The target is endonuclease III from Bacillota.

Target sequence: MRVTKKIKAEQLRRLSIAYAGEGTMLKYTSPFTLLVAVILSAQCTDKRVNIITDRIFPRLDTPEKMGALTQAELEREIHDCGLYKSKAKNLLGMCHMLSEEYDGKVPEDFDKLVKLPGVGRKTANVVRSVVWGYPAIAVDTHVFRVANRLKLATGTTPLEVEEGLQKAIPKKDWSAAHHWLIWHGRRVCHARKPDCETCILQDVCPSCTVSVPPWKG

Starting minibinder sequence: EPPELTEEQLKEKLEQQQIMLDDLPYMSKSKLRKLEKEVEMNKNGIAQEEVPEMYSKILAKIRALL

The two are predicted to dock like this:
Amino acid sequence: MRVTKKIKAEQLRRLSIAYAGEGTMLKYTSPFTLLVAVILSAQCTDKRVNIITDRIFPRLDTPEKMGALTQAELEREIHDCGLYKSKAKNLLGMCHMLSEEYDGKVPEDFDKLVKLPGVGRKTANVVRSVVWGYPAIAVDTHVFRVANRLKLATGTTPLEVEEGLQKAIPKKDWSAAHHWLIWHGRRVCHARKPDCETCILQDVCPSCTVSVPPWKG
Amino acid sequence: EPPELTEEQLKEKLEQQQIMLDDLPYMSKSKLRKLEKEVEMNKNGIAQEEVPEMYSKILAKIRALL
Repeated sequence: MRVTKKIKAEQLRRLSIAYAGEGTMLKYTSPFTLLVAVILSAQCTDKRVNIITDRIFPRLDTPEKMGALTQAELEREIHDCGLYKSKAKNLLGMCHMLSEEYDGKVPEDFDKLVKLPGVGRKTANVVRSVVWGYPAIAVDTHVFRVANRLKLATGTTPLEVEEGLQKAIPKKDWSAAHHWLIWHGRRVCHARKPDCETCILQDVCPSCTVSVPPWKG
Repeated sequence: EPPELTEEQLKEKLEQQQIMLDDLPYMSKSKLRKLEKEVEMNKNGIAQEEVPEMYSKILAKIRALL
């Protein structure tokens, strides 16, 4: 089926209703603690991240404090996090860069943020949206998969999909739509065996495995 | 020395590793190359706290997709 502007609007309308109020549960107290929490959240549940950050942020809530640890010390602090050795390396590098180049403060500028170790476009967009209110639509693996399957925005790179989503979605809805697409990807439109039989977007999705009988057109 | 993982923590890690494995086909080559280095670092430094077999599966699939 052709995915027109009208069909995209209907996809977004249904998503907005189905996932109303869904969002991140990551705890933070500052731009730095948010940045740490988002880095830890890769391949880790929000619940687990909050357990970790509740444990470490009373002592390690600034680049100077966290950056004073050795690799082994930080690994021990976040050992129950997935990919904790590489995360510890990235967090230390980030803390040192923040201290040396930005006076211990998280920069607002997108290009500066993505140069920090462990910080890609998704992390930078999330932090900028939460801290400074920039409308942003971050493209992780769920957003990428769902957007392409719906033909809401198509691309072979996260940047292409992000740009397409920005054109397809009213700017006021970018941050909310990010969460709608993530939750849809997690709950229904799985990477393996998407649950198209229960999908609220069946008749407006070109990738739906539940087809309309041919005799109906 | 890092603390021993509880059964709950280990189960959570295994579940997240399976989700990562399933998501690999939807990742760009740039992301796959970055993830390969991260997974290698974590696999090579792990003594007893995560399942090395799952990281080996993830690495094999990343390399097949590249």

All structures and effects of sequence changes are inferred from computational predictions rather than measured.

The first candidate, N42->L, is predicted to be severely damaging. In the starting design, N42 of binder helix 2 lies against target L83 and K85 and hydrogen bonds to S86 and the backbone of Y84 and K85. Leucine is similar in size, but its side chain cannot form these bonds, which probably explains why no reliable binding pose emerges. The starting design remains the parent sequence.

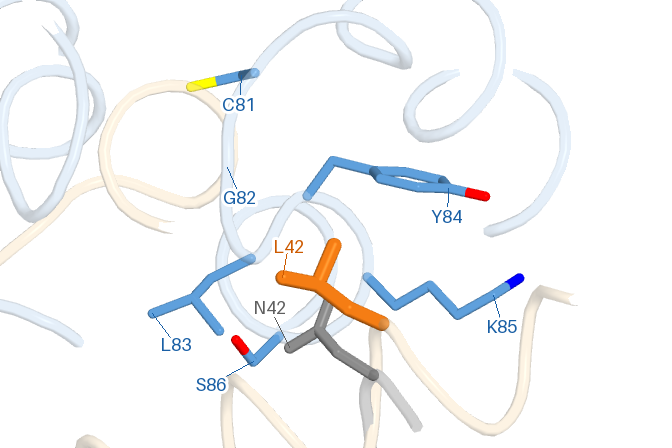
N42->L overlaid on the parent pose near target L83 to S86, with the old side chain gray, the new one orange and target residues blue. The close-ups each come from a single predicted structure, whose polar contacts are dashed; some don't hold up in repeat predictions, and the text doesn't count them.

P2->F/Q9->R/M20->F/E50->K comes out far behind in the prediction. In the parent, Q9 and M20 of helix 1 contact target D80 and Q43/L83, respectively, whereas binder P2 and E50 only graze the target. Larger side chains might crowd the helix 1 contacts, but the candidate cannot be placed with confidence and no change can be singled out.

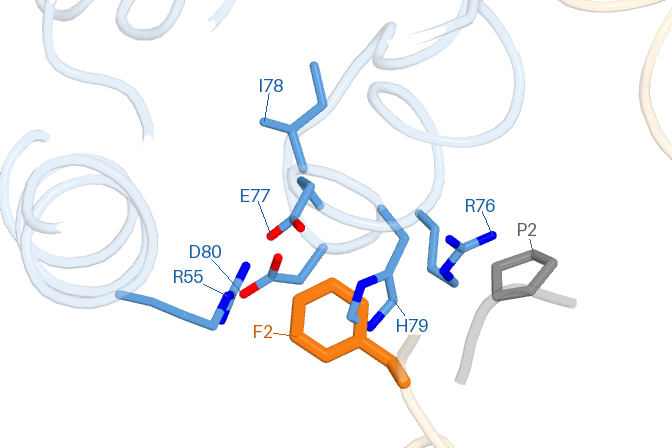
P2->F overlaid on the parent pose near target R76 and H79.

K13->M is predicted to be advantageous and enters the parent sequence. This helix 1 position gives up a hydrogen bond to the target H79 backbone but still rests against D80. Elsewhere, binder G45 and Y55 gain hydrogen bonds to target Y84 and L83, respectively, while binder D23 loses one to T141. A flexible, uncharged side chain may let the binder settle better against the target's H79 to L83 loop.

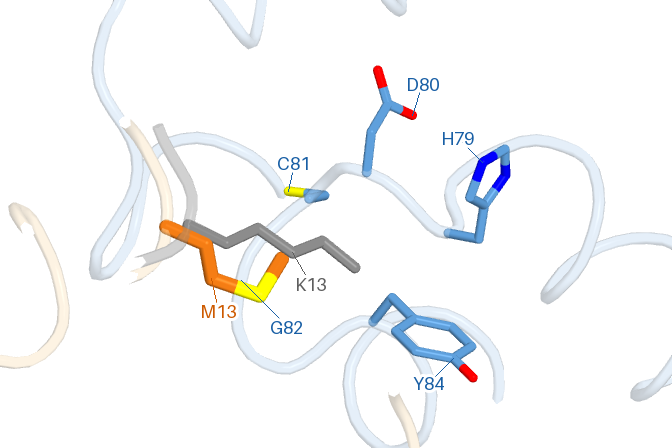
K13->M beside target H79, D80 and G82.

P3->F is tolerated, without a gain, and is not retained. Proline in the binder's N-terminal loop contacts target H79, and phenylalanine also reaches R76 and Y84. Covering more of this surface does not appear sufficient to improve the design.

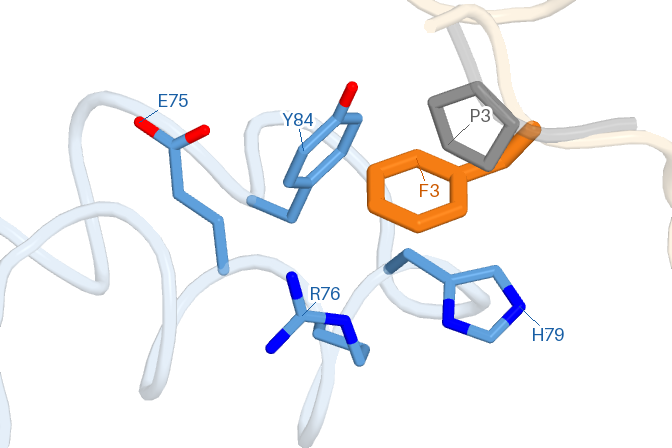
P3->F beside target R76, H79 and Y84.

E12->V/Y26->H/L35->A/G45->Q is strongly disfavored by the calculation, and no dependable pose is obtained. Valine cannot keep the salt bridge from binder E12 to target R48. The changes also replace Y26, which contacts target R145, R149 and A191, and loop residue G45, whose backbone bonds to target Y84. Binder L35 only brushes target L83. The loss could arise at several of these sites.

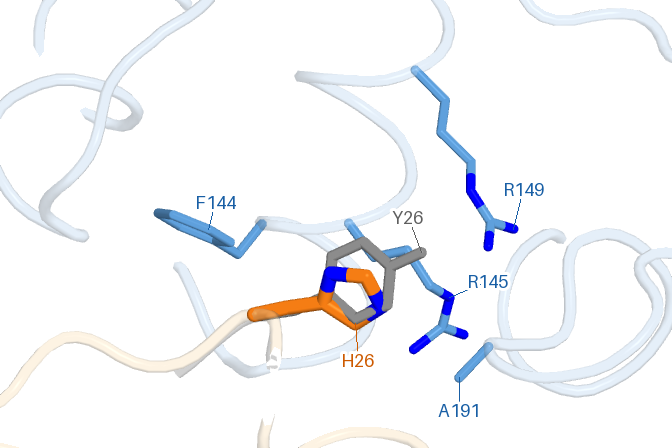
Y26->H overlaid on the parent pose near target R145, R149 and A191.

E8->L comes out level with the parent sequence and is set aside. The helix 1 glutamate only skims target K47 and R48, and leucine similarly skims R48, suggesting that the charge contributes little. A new contact between binder D23 and target T141 brings no evident benefit.

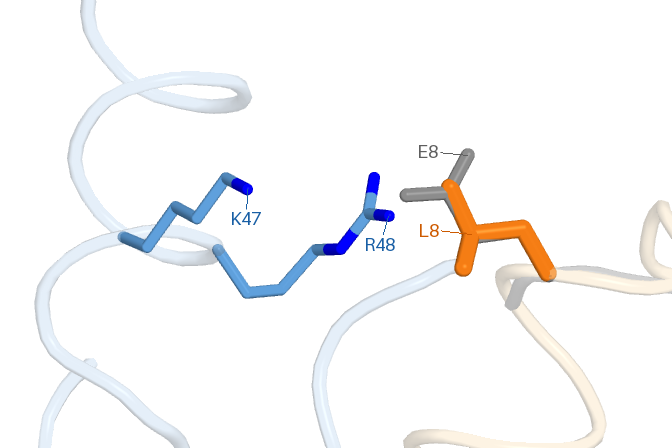
E8->L beside target K47 and R48.

With E8->N/E12->H/Q18->M/D22->K, all in helix 1, the modelled interface neither improves nor deteriorates. H12 replaces the salt bridge with packing against target C44, T45 and R48 and hydrogen bonding to T45, which may compensate for the lost charge. K22 loses the aspartate's contact with target R192, while binder positions 8 and 18 have little contact before or after. The parent sequence is kept.

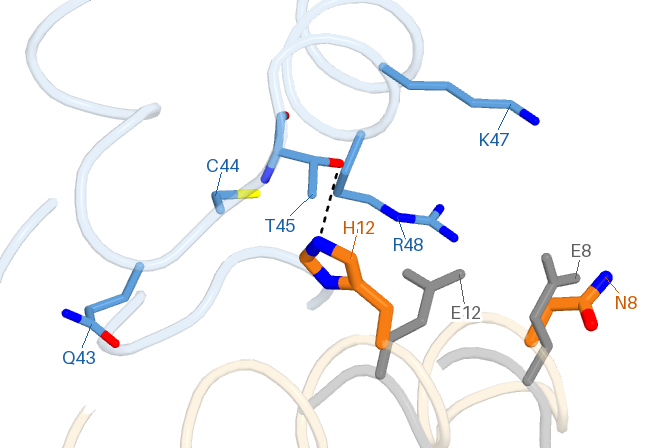
E12->H and E8->N near target C44, T45 and R48.

P3->Y/Y26->F/N42->D/S56->L is predicted to be tolerated but is not adopted. D42 preserves the asparagine's hydrogen bonds to target Y84, K85 and S86 and adds one to the S86 backbone. The contrast with leucine suggests that this site needs a compact polar group. Binder F26 stays against target R145 and A191 without the bond to R149, Y3 extends to target R76 and Y84, and L56 makes no lasting contact.

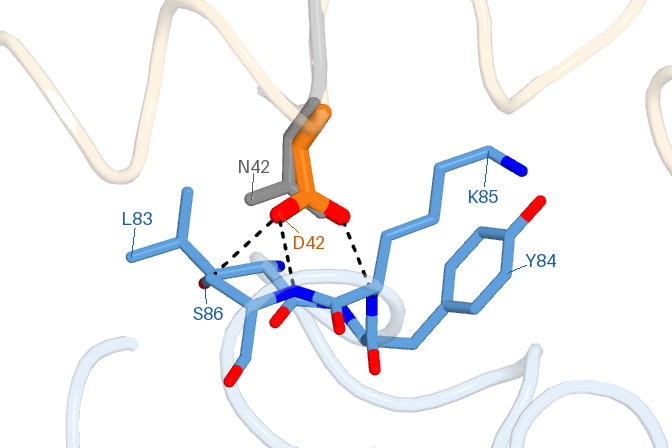
N42->D beside target L83, Y84, K85 and S86.

L5->V/E8->D/E12->F/D22->E is markedly inferior by the score. F12 covers target C44, T45 and R48, as histidine does, but offers neither hydrogen bonds nor a salt bridge. Binder V5 largely withdraws from target D80, E22 loses target R192, and D8 remains peripheral. Binder Q16 also separates from target C44. Weaker polar pairing along helix 1 is a plausible cause, although the changes are not tested separately here.

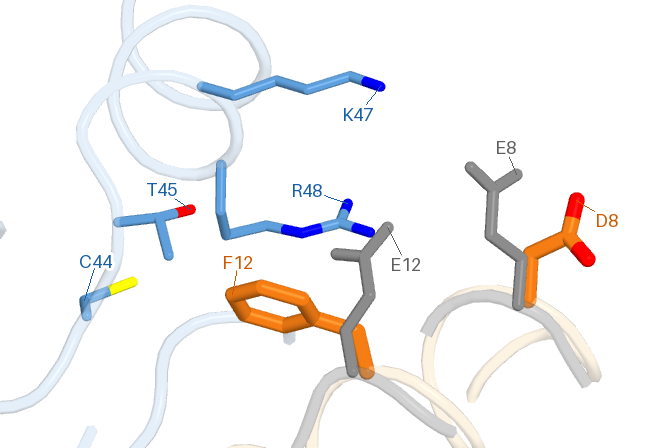
E12->F and E8->D near target C44, T45, K47 and R48.

M20->L/D23->N/Y26->F/K31->E comes out ahead in the prediction, and all four changes pass into the parent sequence. In helix 1, L20 keeps target Q43 but releases L83, and N23 exchanges a salt bridge with target R145 for a hydrogen bond while packing against T141. Loop residue F26 loses the bond to target R149 but adds F144 to its contacts with R145 and A191. In helix 2, E31 reaches target P158, where lysine has no stable contact. Broader packing around the target's T141 to R145 segment may underlie the gain, which belongs to the set as a whole.

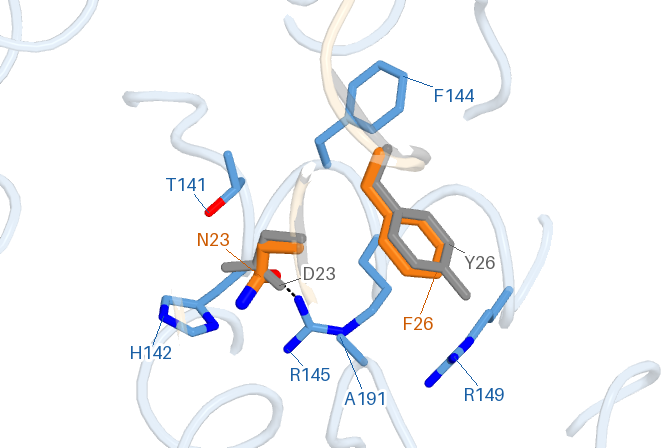
Y26->F and D23->N near target T141, F144, R145 and A191.

E8->Q is neutral in the calculation and is not carried forward. Glutamine, like leucine, makes only glancing contact with target R48, again indicating that binder position 8 is permissive.

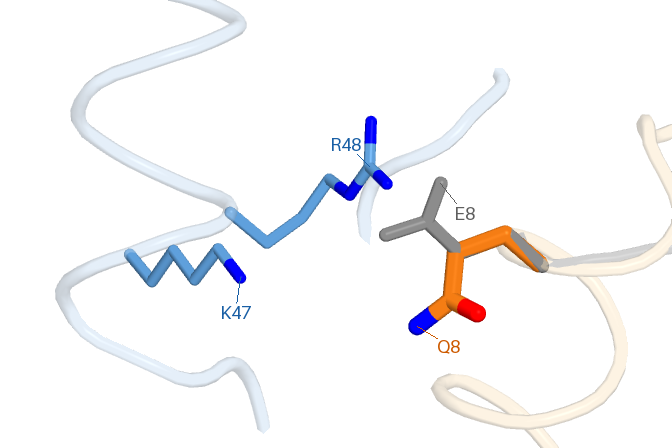
E8->Q beside target K47 and R48.

With L20->T/N23->Q/M41->D/G45->Y, the modelled interface deteriorates sharply. T20 and Q23 hydrogen bond to target Q43 and T141, respectively, but the earlier packing there and the bond to R145 disappear. In helix 2, M41 spans target K85, S86 and K89, whereas the shorter aspartate hardly reaches K85. Binder Y45 keeps the backbone bond to target Y84 and adds contact with K85, while binder Q16 loses target T45. The new interactions seem unable to offset the lost packing.

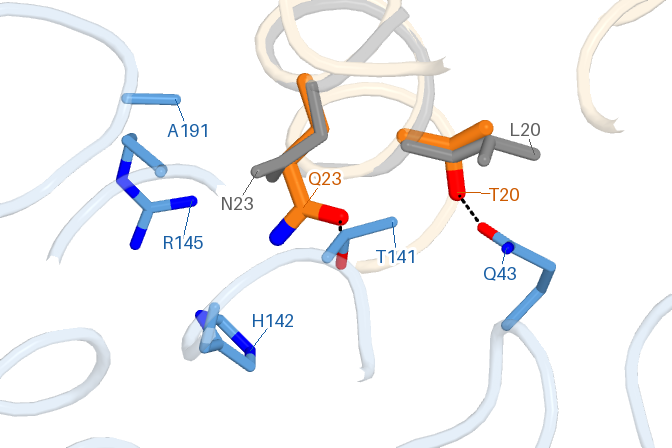
N23->Q and L20->T near target Q43, T141 and R145.

E38->V is tolerated, leaving the parent sequence unchanged. This helix 2 position shifts its contact from target S86 to L83, a reasonable nonpolar partner for valine. Binder N42 gains a bond to the target S86 backbone, but binder M13 loses target D80 and binder Y55 loses its bond to L83. These effects may cancel.

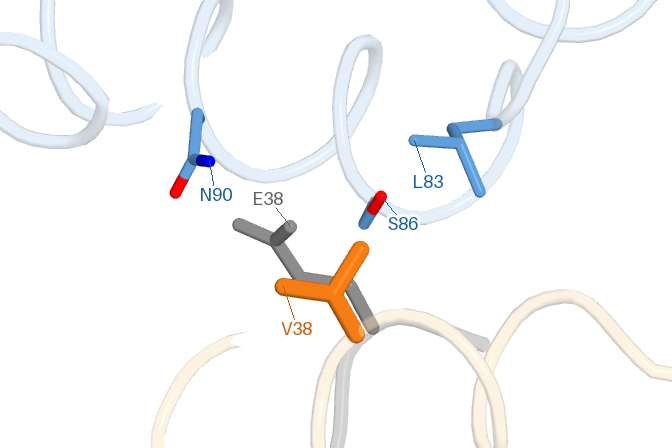
E38->V beside target L83, S86 and N90.

M13->T is neither superior nor inferior by the score, and methionine stays. Threonine has no persistent target contact, so the packing of M13 against target D80 appears dispensable. The earlier benefit at this position may therefore owe more to removing lysine than to adding methionine.

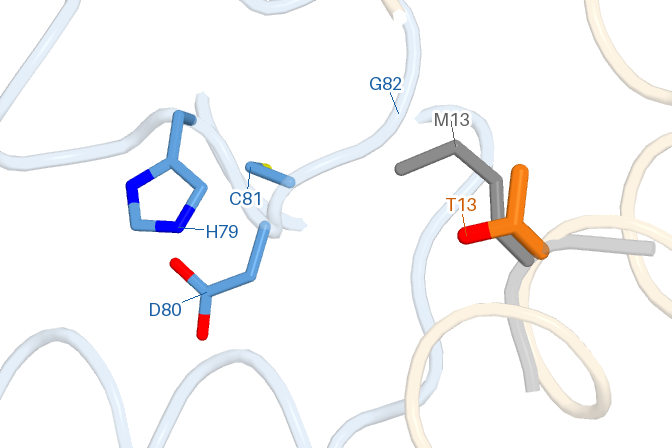
M13->T near target H79, D80 and G82.

L5->H is disfavored by the calculation. Leucine in the N-terminal loop rests against target D80, whereas histidine contacts H79 and bonds to its backbone. Binder P3, M13 and Q16 lose contacts with target Y84, D80 and T45, respectively, suggesting that the new interaction comes at the cost of the surrounding fit.

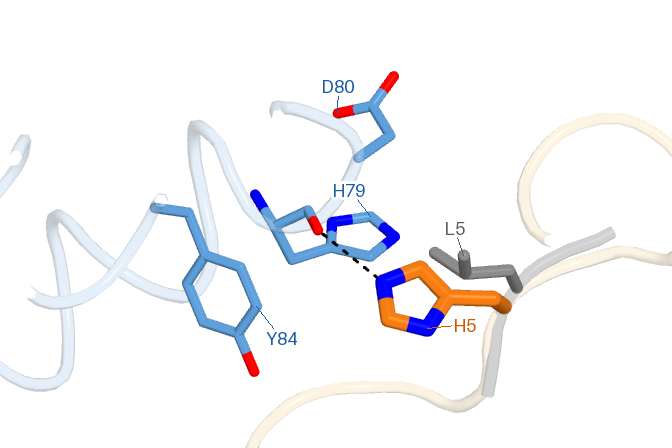
L5->H beside target H79, D80 and Y84.

V39->E makes no appreciable difference to the prediction and is not kept. This helix 2 position is marginal, with valine grazing target L83 and glutamate grazing Q43 and L83. The contacts of binder N42, M13 and Y55 shift as they do with E38->V, again without a net effect.

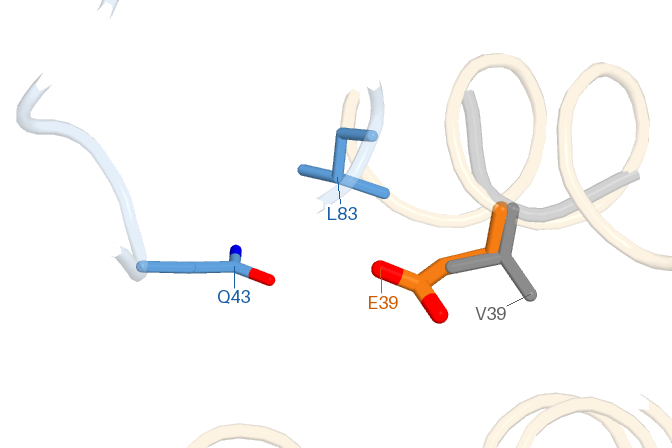
V39->E beside target Q43 and L83.

L5->V is predicted to be tolerated, and leucine is retained. Valine loses target D80 and only brushes H79, while binder Q9 gains contact with target R48. Losing the leucine's packing alone is thus unlikely to explain the histidine result. Valine also becomes a less likely cause of the earlier setback that includes E12->F, although the parent differs.

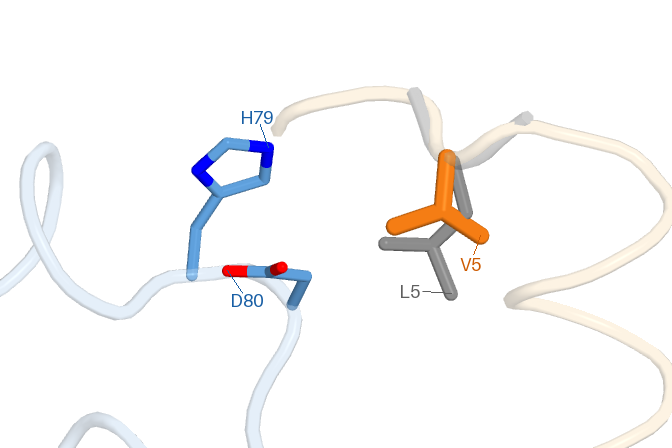
L5->V beside target H79 and D80.

P3->H/M13->W/I19->T/F26->L falls far behind in the prediction. L26 keeps target F144 but loses R145 and A191, and W13 leaves target D80 for a faint contact with G82. Binder H3 adds target R76, and T19 loses a slight contact with target H142. Binder Q9, Q16 and M27 also separate from target D80, Q43 and T141, respectively. Bulk at position 13, loss of the ring at 26, or both may unsettle the interface.

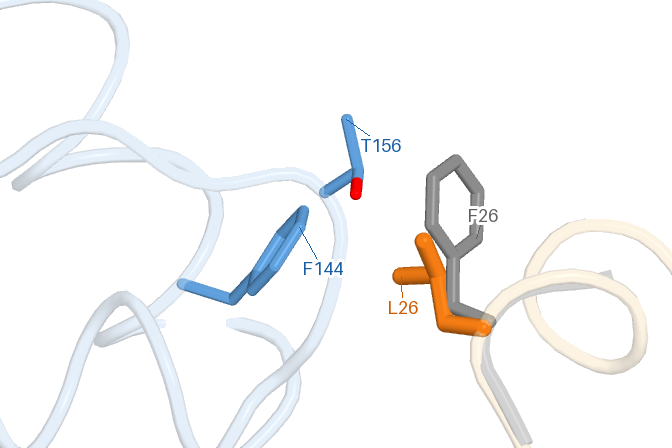
F26->L near target F144 and T156, with the parent binder overlaid on the new pose.

The best design overall carries K13->M/M20->L/D23->N/Y26->F/K31->E. It is far superior to the starting design by the score, and its interface is predicted with confidence.

Final sequence: EPPELTEEQLKEMLEQQQILLDNLPFMSKSELRKLEKEVEMNKNGIAQEEVPEMYSKILAKIRALL

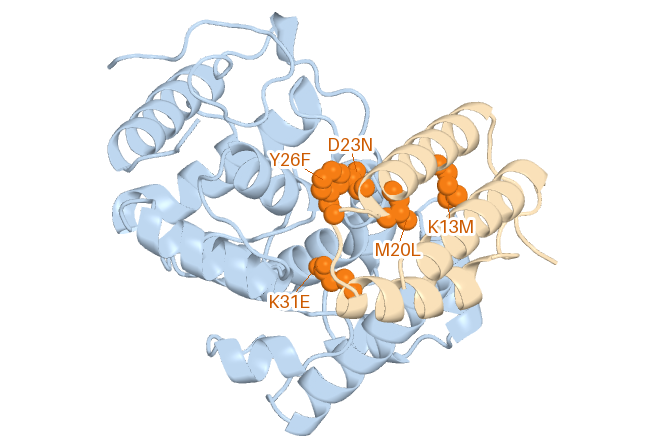
The final complex, with the target pale blue, the binder pale orange and side chains that differ from the start as orange spheres.

The predictions favor a binder that engages both the target's H79 to K89 stretch and the surface around T141, F144 and R145. The clearest preference is a compact hydrogen-bonding residue at binder position 42, asparagine or probably aspartate, facing target Y84 to S86. Binder M41 and Y55 supply nearby packing, and G45 a backbone bond. The other surface is best served by polar N23, aromatic F26 and E31, favored as a group with L20, which meets target Q43. Along helix 1, Q16 lies against target Q43 to T45, position 12 appears to suit glutamate or histidine near target R48, and position 13 an uncharged residue of moderate size.

Binder positions 3, 8, 38 and 39 accept substitutions without benefit. The predictions argue directly against leucine at 42 and histidine at 5. With less certainty, because the evidence comes from combined changes, they also disfavor nonpolar residues at 12, tryptophan at 13, a nonaromatic residue at 26, and short polar replacements at 20 and 41.